Biochemist: The target is a protein from an unclassified Bacteroidota bacterium, annotated as containing an NADH:ubiquinone oxidoreductase 30 kDa subunit domain. The binder is a 76-residue minibinder.

The target sequence, possibly a single domain, is: MSEHTHDIEFHNFISSDHDVLKYLHNTSDEEIAISIMQNGFRFESRLDYTTDMVSGSDVVQIEYFKLIRKKYGKFTMVLHIGKSIVDKYNLLLKNTVFFFYEVLSQVEPELSQDGESMFVLHPQFVKGYYDHEKKIGIINPKFNPYLDLPEFQQNLQDLSSGKTKI

The starting binder is: MSILEELIELIRERIPDERYAERAIELLEHHYRRLQEAAEDSDDLDPEELRRIVEAVMIAHAEFLIELYEEFRRRQ

Folding the sequences together gives this model.
Amino acid sequence: MSEHTHDIEFHNFISSDHDVLKYLHNTSDEEIAISIMQNGFRFESRLDYTTDMVSGSDVVQIEYFKLIRKKYGKFTMVLHIGKSIVDKYNLLLKNTVFFFYEVLSQVEPELSQDGESMFVLHPQFVKGYYDHEKKIGIINPKFNPYLDLPEFQQNLQDLSSGKTKI
Amino acid sequence: MSILEELIELIRERIPDERYAERAIELLEHHYRRLQEAAEDSDDLDPEELRRIVEAVMIAHAEFLIELYEEFRRRQ
């Protein structure tokens, strides 16, 4: 009973928002989870490399998280991006080399050790995290996966203009 | 033929845009390696169960990538 209740509560935490793309990231350090909620999700080059995409049935998700949380940690960050925003920026970027999540991110001025660009996905797309030990979801008060901020349009213009310099 | 090879063929069949297909295949291969590493570190599940989990997750990843492309195409 309690095991099934925990699985249901975790599943609802990642699935209760409508019309979103869903990404997950596990960590063993709660301070990292809190920092992601406050500052946004930091990634090098590609969001979909550093996160896990969520699709499929509830059974696949449950089995997946038994494996992943054992390997990578008991705090599951939940990133949700409204499909309306995804569709808008995918259409506007279709003839470019850029991805929609670059538009939704701040580019950090400092590069990685390998010289790759660093990005921070806007914290509004961080729903929060689930603590599998305490069996509780922590909601990010900044969470708003459907809000299309003016800075995203500015980021799009900046990326598009940069193409003409080379 | 392995599950990865089967899913790569499916990606190429369902995503005719070569740029998107190559990107999806790269991601699928990346996540396959991640899952294999996680499975290798699991010492309390039997190997057949681990294989089944890896296959189910890989299918879900491929379906996600195909759905993302198809939704993008419908919006054009």
């Amino acid at each position: 009973m309690s095991e099934h209740t925990h699985d249901i509560e975790f599943h609802n935490f990642i699935s209760s928002d409508h019309d979103v793309l869903k990404y997950l990231h596990n960590t063993s350090d709660e301070e990292i989870a809190i920092s992601i909620m406050q500052n946004g999700f930091r990634f090098e080059s590609r969001l979909d490399y550093t996160t896990d995409m969520v699709s499929g049935s509830d059974v696949v998700q449950i089995e997946y998280f038994k494996l992943i949380r054992k390997k990578y940690g008991k705090f599951t960050m939940v990133l949700h991006i409204g499909k309306s925003i995804v569709d808008k920026y995918n259409l506007l970027l279709k003839n470019t080399v850029f991805f929609f999540y670059e538009v939704l991110s701040q580019v950090e001025p400092e590069l990685s050790q390998d010289g790759e660009s660093m990005f921070v996905l806007h914290p509004q797309f961080v729903k929060g995290y689930y603590d599998h030990e305490k069996k509780i979801g922590i909601i990010n008060p900044k969470f708003n996966p459907y809000l299309d901020l003016p800075e995203f349009q500015q980021n799009l213009q900046d990326l598009s203009s940069g193409k003409t310099k080379i | 033929m392995s599950i990865l090879e089967e899913l790569i063929e499916l990606i190429r069949e369902r995503i005719p845009d070569e740029r998107y297909a190559e990107r999806a295949i790269e991601l699928l291969e990346h996540h396959y390696r991640r899952l294999q590493e996680a499975a290798e570190d699991s010492d309390d599940l039997d190997p057949e169960e681990l294989r089944r989990i890896v296959e189910a997750v890989m299918i879900a990843h491929a379906e996600f990538l195909i759905e993302l492309y198809e939704e993008f195409r419908r919006r054009q």

What is the site like?

Structural biologist: It combines helices, loops and a short strand. The binder's second and third helices lie across the target's Tyr49, Met53, Tyr64 and Phe99, with charged target residues such as Arg46, Asp48, Lys71 and Asp87 around them. All structures here are computed, and every verdict on binding is a prediction from a modeled interface, not a measurement.

Biochemist: The starting binder is our reference until something beats it. The first variant has phenylalanine in place of His30, glycine in place of Asp43 and tryptophan in place of Phe72. What do the originals touch?

Structural biologist: His30 lies against the target's Tyr49 and hydrogen-bonds to its backbone, Asp43 grazes the target's Lys70, and Phe72 meets its Asn90. Together the swaps are expected to hurt. No reliable bound arrangement emerges, and none of them can be blamed individually.

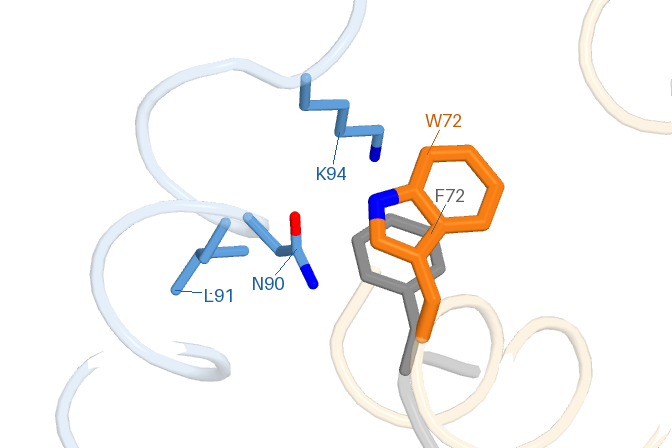
Tryptophan in place of Phe72 near the target's Asn90, Leu91 and Lys94, with the old side chain gray, the new one orange and target residues blue. Only one of the repeated predictions is pictured each time, with dashes for its possible hydrogen bonds; the discussion ignores those that don't recur across predictions.

Biochemist: What about arginine in place of Glu26, on the second helix?

Structural biologist: Glu26 forms a salt bridge with the target's Arg46. This swap is expected to hurt, and the binder's placement becomes uncertain. Trading an attraction for two neighboring positive charges may be more than this starting interface can absorb.

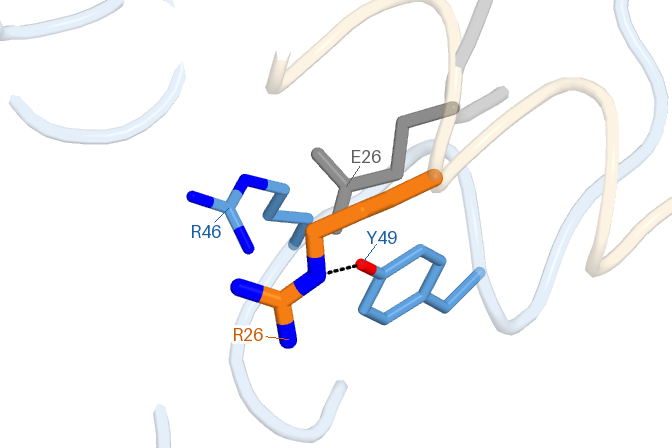
Arginine in place of Glu26, with the target's Arg46 and Tyr49.

Biochemist: And threonine in place of Leu27, next door?

Structural biologist: Leu27 rests against the target's Asp48 and Tyr49. The swap is expected to help greatly, so this variant becomes the reference. Threonine keeps the Asp48 contact, while the binder's His30 gains a hydrogen bond to Tyr49, His31 gains one to the target's Thr51 backbone, and Tyr20 reaches the target's Phe99. A smaller, more polar side chain probably suits the aspartate and lets the helix settle.

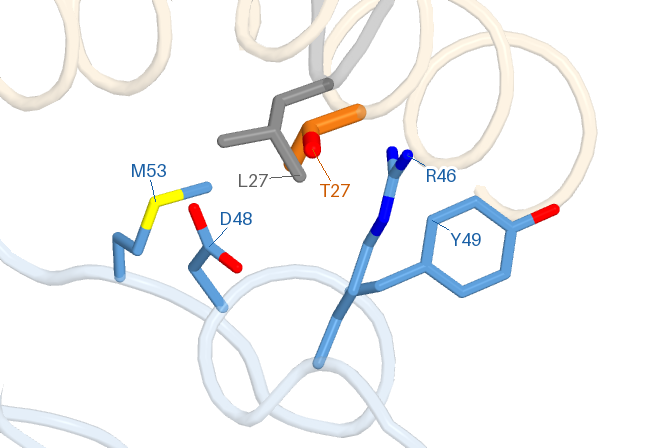
Threonine in place of Leu27, with the target's Arg46, Asp48, Tyr49 and Met53.

Biochemist: Further along that helix, how does glutamate in place of Ala38 fare?

Structural biologist: Ala38 nestles among the target's Leu67, Ile68 and Lys71. Here the change is expected to hurt badly, leaving no trustworthy model of the complex. The lysine might seem a good partner, but a longer, charged side chain likely fits poorly against the two hydrophobic residues.

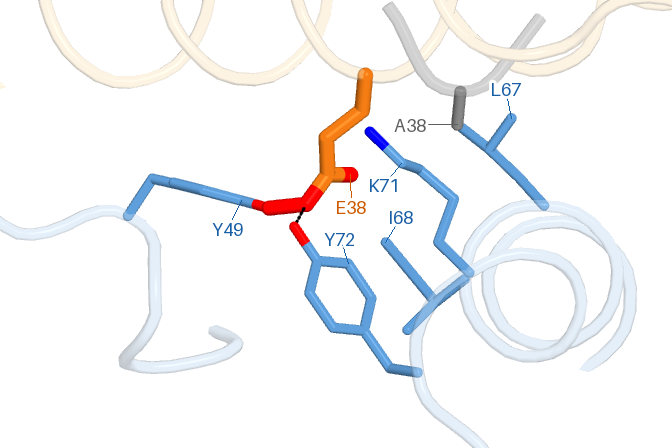
Glutamate in place of Ala38, with the target's Tyr49, Leu67, Ile68, Lys71 and Tyr72.

Biochemist: What does alanine in place of Leu35 do?

Structural biologist: Leu35, also on the second helix, leans on the target's Tyr64. Alanine is expected to help a great deal, and it joins Thr27 in the reference. It still touches Tyr64, as the binder's Ile53 now does too. The binder's His31 reaches the target's Met53 and Arg34 its Ile68, though His30 loses its recent hydrogen bond. I infer that trimming the side chain lets the surfaces fit more closely.

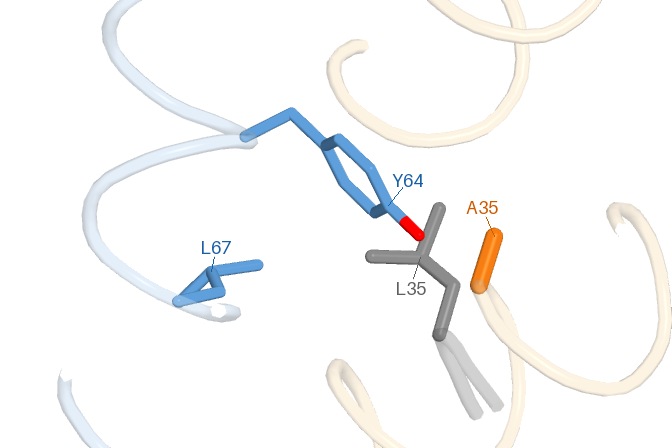
Alanine in place of Leu35, with the target's Tyr64 and Leu67.

Biochemist: Now take phenylalanine in place of His30, alanine in place of Glu48 and serine in place of Arg75.

Structural biologist: His30 has its backbone hydrogen bond and side-chain contact with the target's Tyr49. On the third helix, Glu48 has no lasting partner and Arg75 touches the target's Leu91. The set is expected to make little difference, so the reference stays. Phenylalanine lies against Tyr49 without the hydrogen bond, and serine meets the target's Asp87. That bond may be dispensable here, or the other swaps may offset its loss.

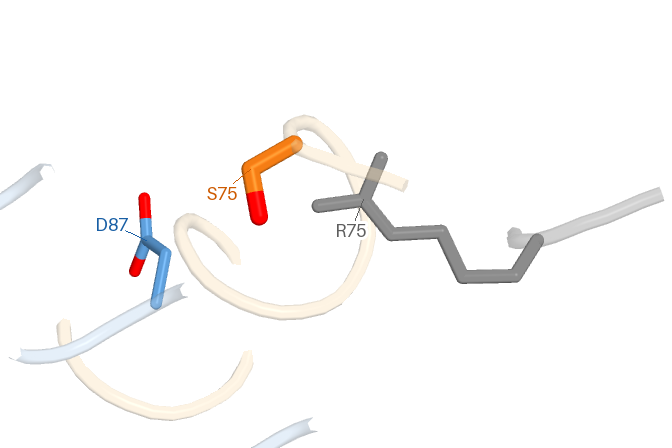
Serine in place of Arg75 near the target's Asp87, with the old binder laid onto the new pose.

Biochemist: And serine in place of Arg75 by itself?

Structural biologist: Removing the arginine that lies against the target's Leu91 is expected neither to help nor to hurt. Serine only brushes that leucine, suggesting the long side chain adds little there.

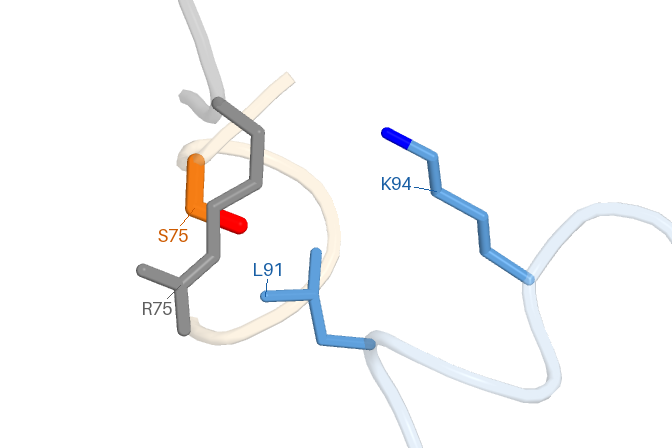
Serine in place of Arg75, with the target's Leu91 and Lys94.

Biochemist: What about valine in place of Glu26, tryptophan in place of Leu50 and serine in place of Phe72?

Structural biologist: Glu26 pairs with the target's Arg46 and has a backbone hydrogen bond to its Tyr49. Leu50 touches the target's Leu67, and Phe72 its Asn90 and Lys94. This combination is expected to hurt. Valine hardly reaches the glutamate's partners, tryptophan finds no stable contact, and serine keeps only Asn90. The losses may add up, but their shares cannot be separated.

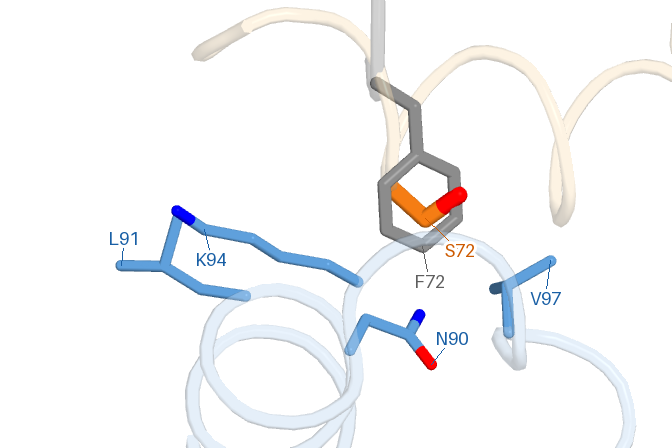
Serine in place of Phe72, with the target's Asn90, Leu91, Lys94 and Val97.

Biochemist: How about alanine in place of Met58, on the third helix?

Structural biologist: Met58 has no consistent contact with the target. Binding is expected to stay much the same. Alanine makes no contact either, so this position probably contributes little directly.

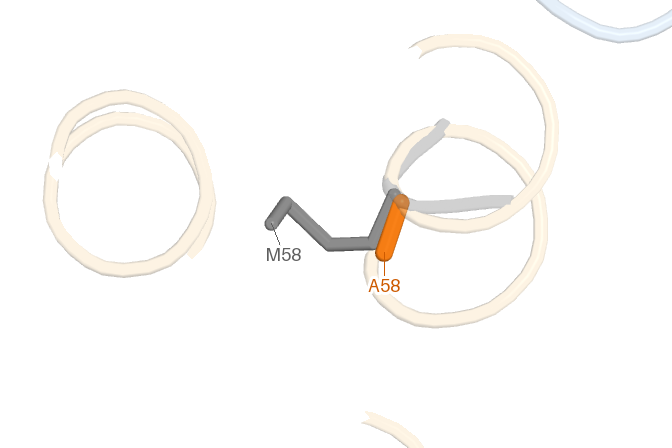
Alanine in place of Met58, with no target residue close enough to draw.

Biochemist: Does arginine in place of Glu71 change anything?

Structural biologist: The binder's Glu71 sits near the target's Asp87, negative beside negative. Reversing the charge is expected to have little effect. Arginine does form a salt bridge with Asp87 and touches the target's Lys83, but the binder's Tyr69 loses the target's Phe99, and Phe72 loses its Lys94. Gains and losses may cancel.

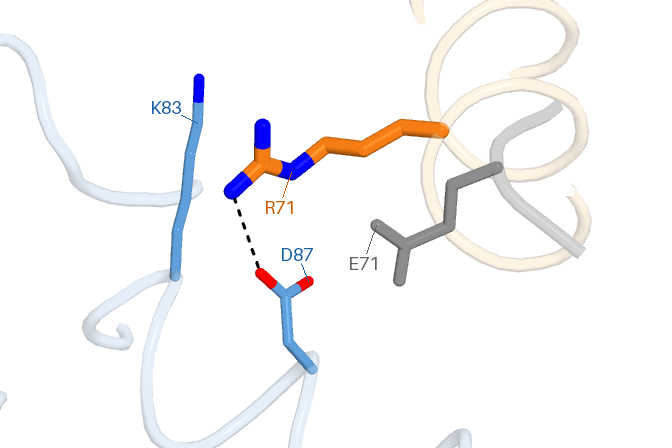
Arginine in place of Glu71, with the target's Lys83 and Asp87.

Biochemist: Back on the second helix, what about tryptophan in place of His31?

Structural biologist: His31 hydrogen-bonds to the backbone of the target's Asp48 and Thr51 and touches its Met53. The swap is expected to hurt severely. Tryptophan keeps all those contacts, so they don't explain the result. The binder's Tyr20 loses the target's Phe99 and Arg23 rearranges, hinting that the larger ring displaces the helix.

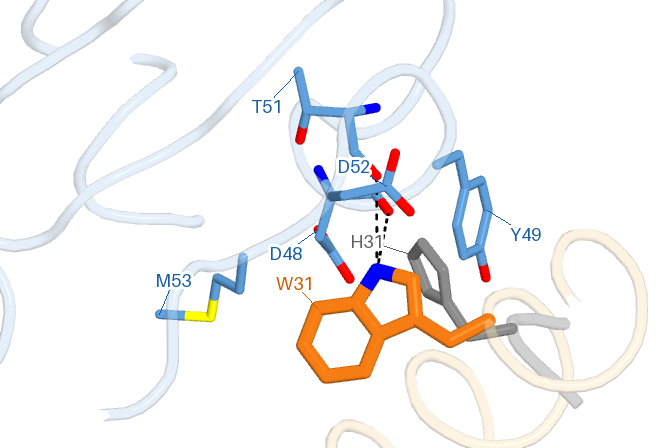
Tryptophan in place of His31, with the target's Asp48, Tyr49, Thr51, Asp52 and Met53.

Biochemist: Another variant has leucine in place of Ala35, glutamine in place of Tyr69 and glutamate in place of Arg75.

Structural biologist: The reference residues touch the target's Tyr64, Phe99 and Leu91, respectively. The trio is expected to hurt a lot. Leucine still meets Tyr64, but the binder's His31 and Arg34 lose the contacts they gained with alanine. Glutamine has no steady partner, and glutamate sits beside the target's like-charged Asp87. The earlier single swap makes leucine a strong suspect, though the others may contribute.

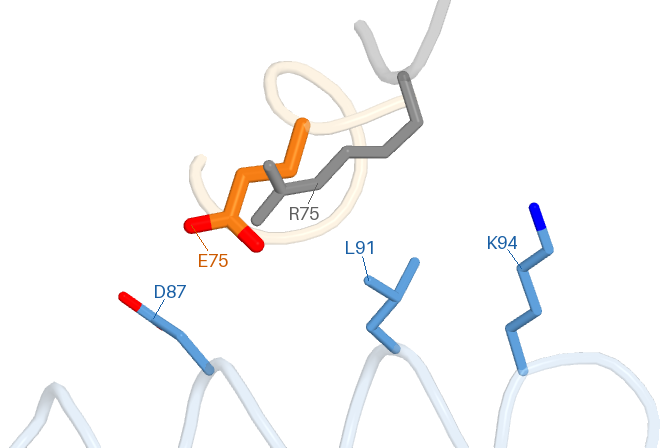
Glutamate in place of Arg75, with the target's Asp87, Leu91 and Lys94.

Biochemist: What does arginine in place of Glu26 do in the present reference?

Structural biologist: Glu26 has the salt bridge to the target's Arg46 and the backbone hydrogen bond to its Tyr49. This time the swap is expected to leave binding roughly unchanged. The hydrogen bond survives, the bridge goes, and the binder's Arg75 pairs with the target's Asp87. With Thr27 and Ala35 present, the interface seems less dependent on Glu26.

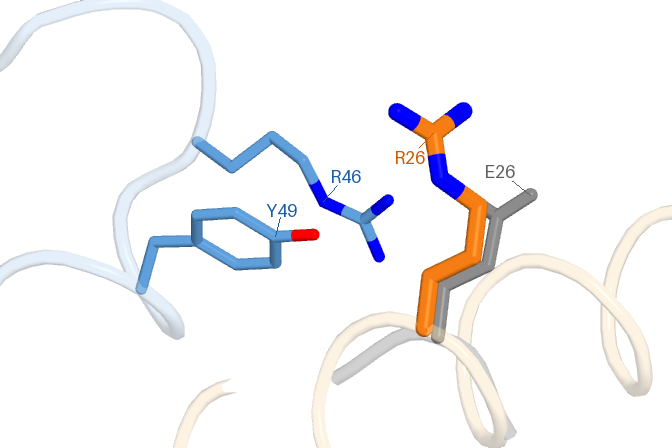
Arginine in place of Glu26, with the target's Arg46 and Tyr49.

Biochemist: And arginine in place of Glu71, tryptophan in place of Phe72 and serine in place of Arg75, all together?

Structural biologist: Glu71 is near the target's Asp87, Phe72 touches its Asn90 and Lys94, and Arg75 its Leu91. The combination is expected to help, and all three enter the reference. Arginine bridges to Asp87 despite the target's nearby Lys83, tryptophan rests on Asn90, and serine meets Asn90 and Leu91. The binder's Gln76 gains a backbone hydrogen bond to Lys94. Arginine and serine were each neutral alone and tryptophan is never tried alone, so the credit belongs to the set, which may reseat the helix end.

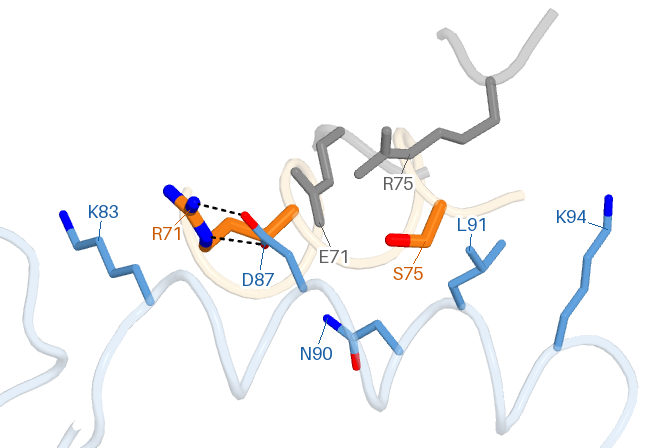
Arginine in place of Glu71 and serine in place of Arg75, with the target's Lys83, Asp87, Asn90, Leu91 and Lys94.

Biochemist: What about arginine in place of Ala60, midway along that helix?

Structural biologist: Ala60 touches the target's Gln61. No real change is expected, so alanine stays. Arginine keeps Gln61, reaches the target's Ser55 and forms a salt bridge with its Asp58. Perhaps the cost of ordering and desolvating it offsets that gain.

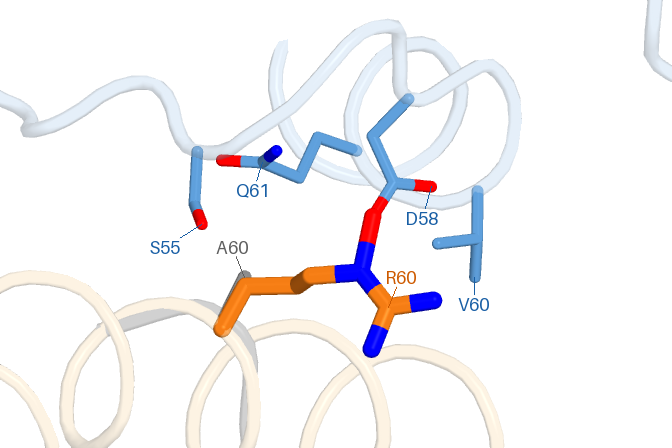
Arginine in place of Ala60, with the target's Ser55, Asp58, Val60 and Gln61.

Biochemist: And asparagine in place of Leu50?

Structural biologist: Leu50 lies against the target's Leu67. The variant is expected to bind about as well as the reference. Asparagine makes no lasting contact, so that hydrophobic pairing appears to matter little.

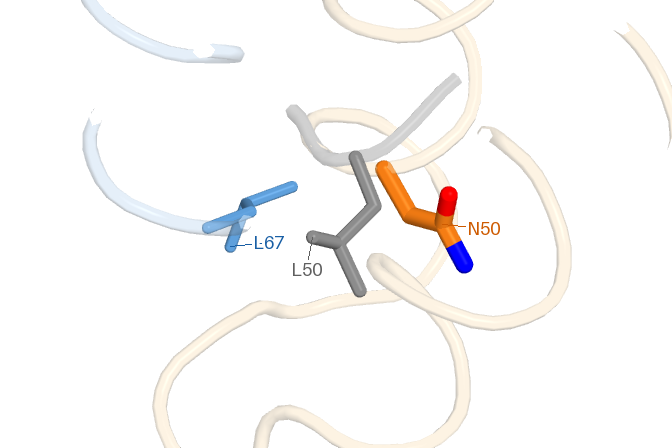
Asparagine in place of Leu50, with the target's Leu67.

Biochemist: How does glutamate in place of Leu68 fare?

Structural biologist: Leu68, on the third helix, touches the target's Leu21 and Phe100. This swap is expected to be roughly neutral and is not kept. Glutamate retains only Leu21, which the binder's Phe64 loses. The contacts don't explain why a charge is tolerated here.

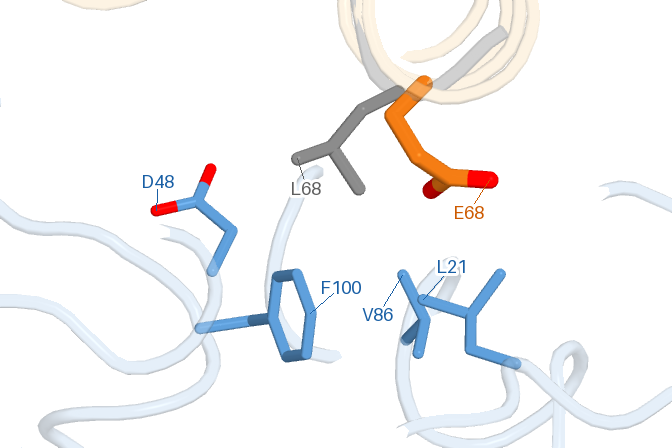
Glutamate in place of Leu68, with the target's Leu21, Asp48, Val86 and Phe100.

Biochemist: Which design comes out best overall?

Structural biologist: The one carrying Thr27, Ala35, Arg71, Trp72 and Ser75. It is predicted to bind far better than the start, with a confidently modeled interface.

Its sequence is: MSILEELIELIRERIPDERYAERAIETLEHHYRRAQEAAEDSDDLDPEELRRIVEAVMIAHAEFLIELYERWRRSQ

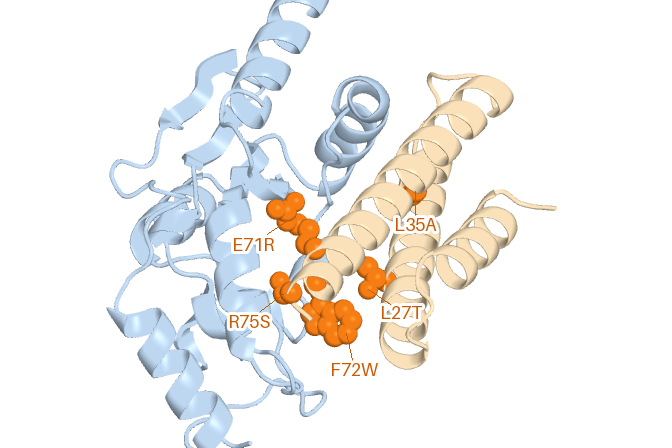
The whole final complex, with the target pale blue, the binder pale orange and side chains that differ from the start as orange spheres.

Biochemist: So what does this target want from a binder?

Structural biologist: The predictions chiefly favor compact side chains on the second helix: threonine at 27 against the target's Asp48, alanine at 35 against its Tyr64, alanine at 38 facing its Leu67 and Ile68, and histidine at 31 bonding to its loop backbone. On the third helix, the binder's hydrophobic Ile53 and Val57 cover the target's Tyr64, while Phe64 and Leu65 cover its Met53, though no swap tests them. At that helix's end, Arg71, Trp72 and Ser75 are favored as a group against the target's Asp87, Asn90 and Leu91.

Binder positions 50, 58, 60 and 68 tolerate the swaps tried, and an added salt bridge alone brings no predicted gain. The predictions argue against leucine at 27 or 35, tryptophan at 31 and glutamate at 38, and against reversing the charge at 26 before the second helix fits well.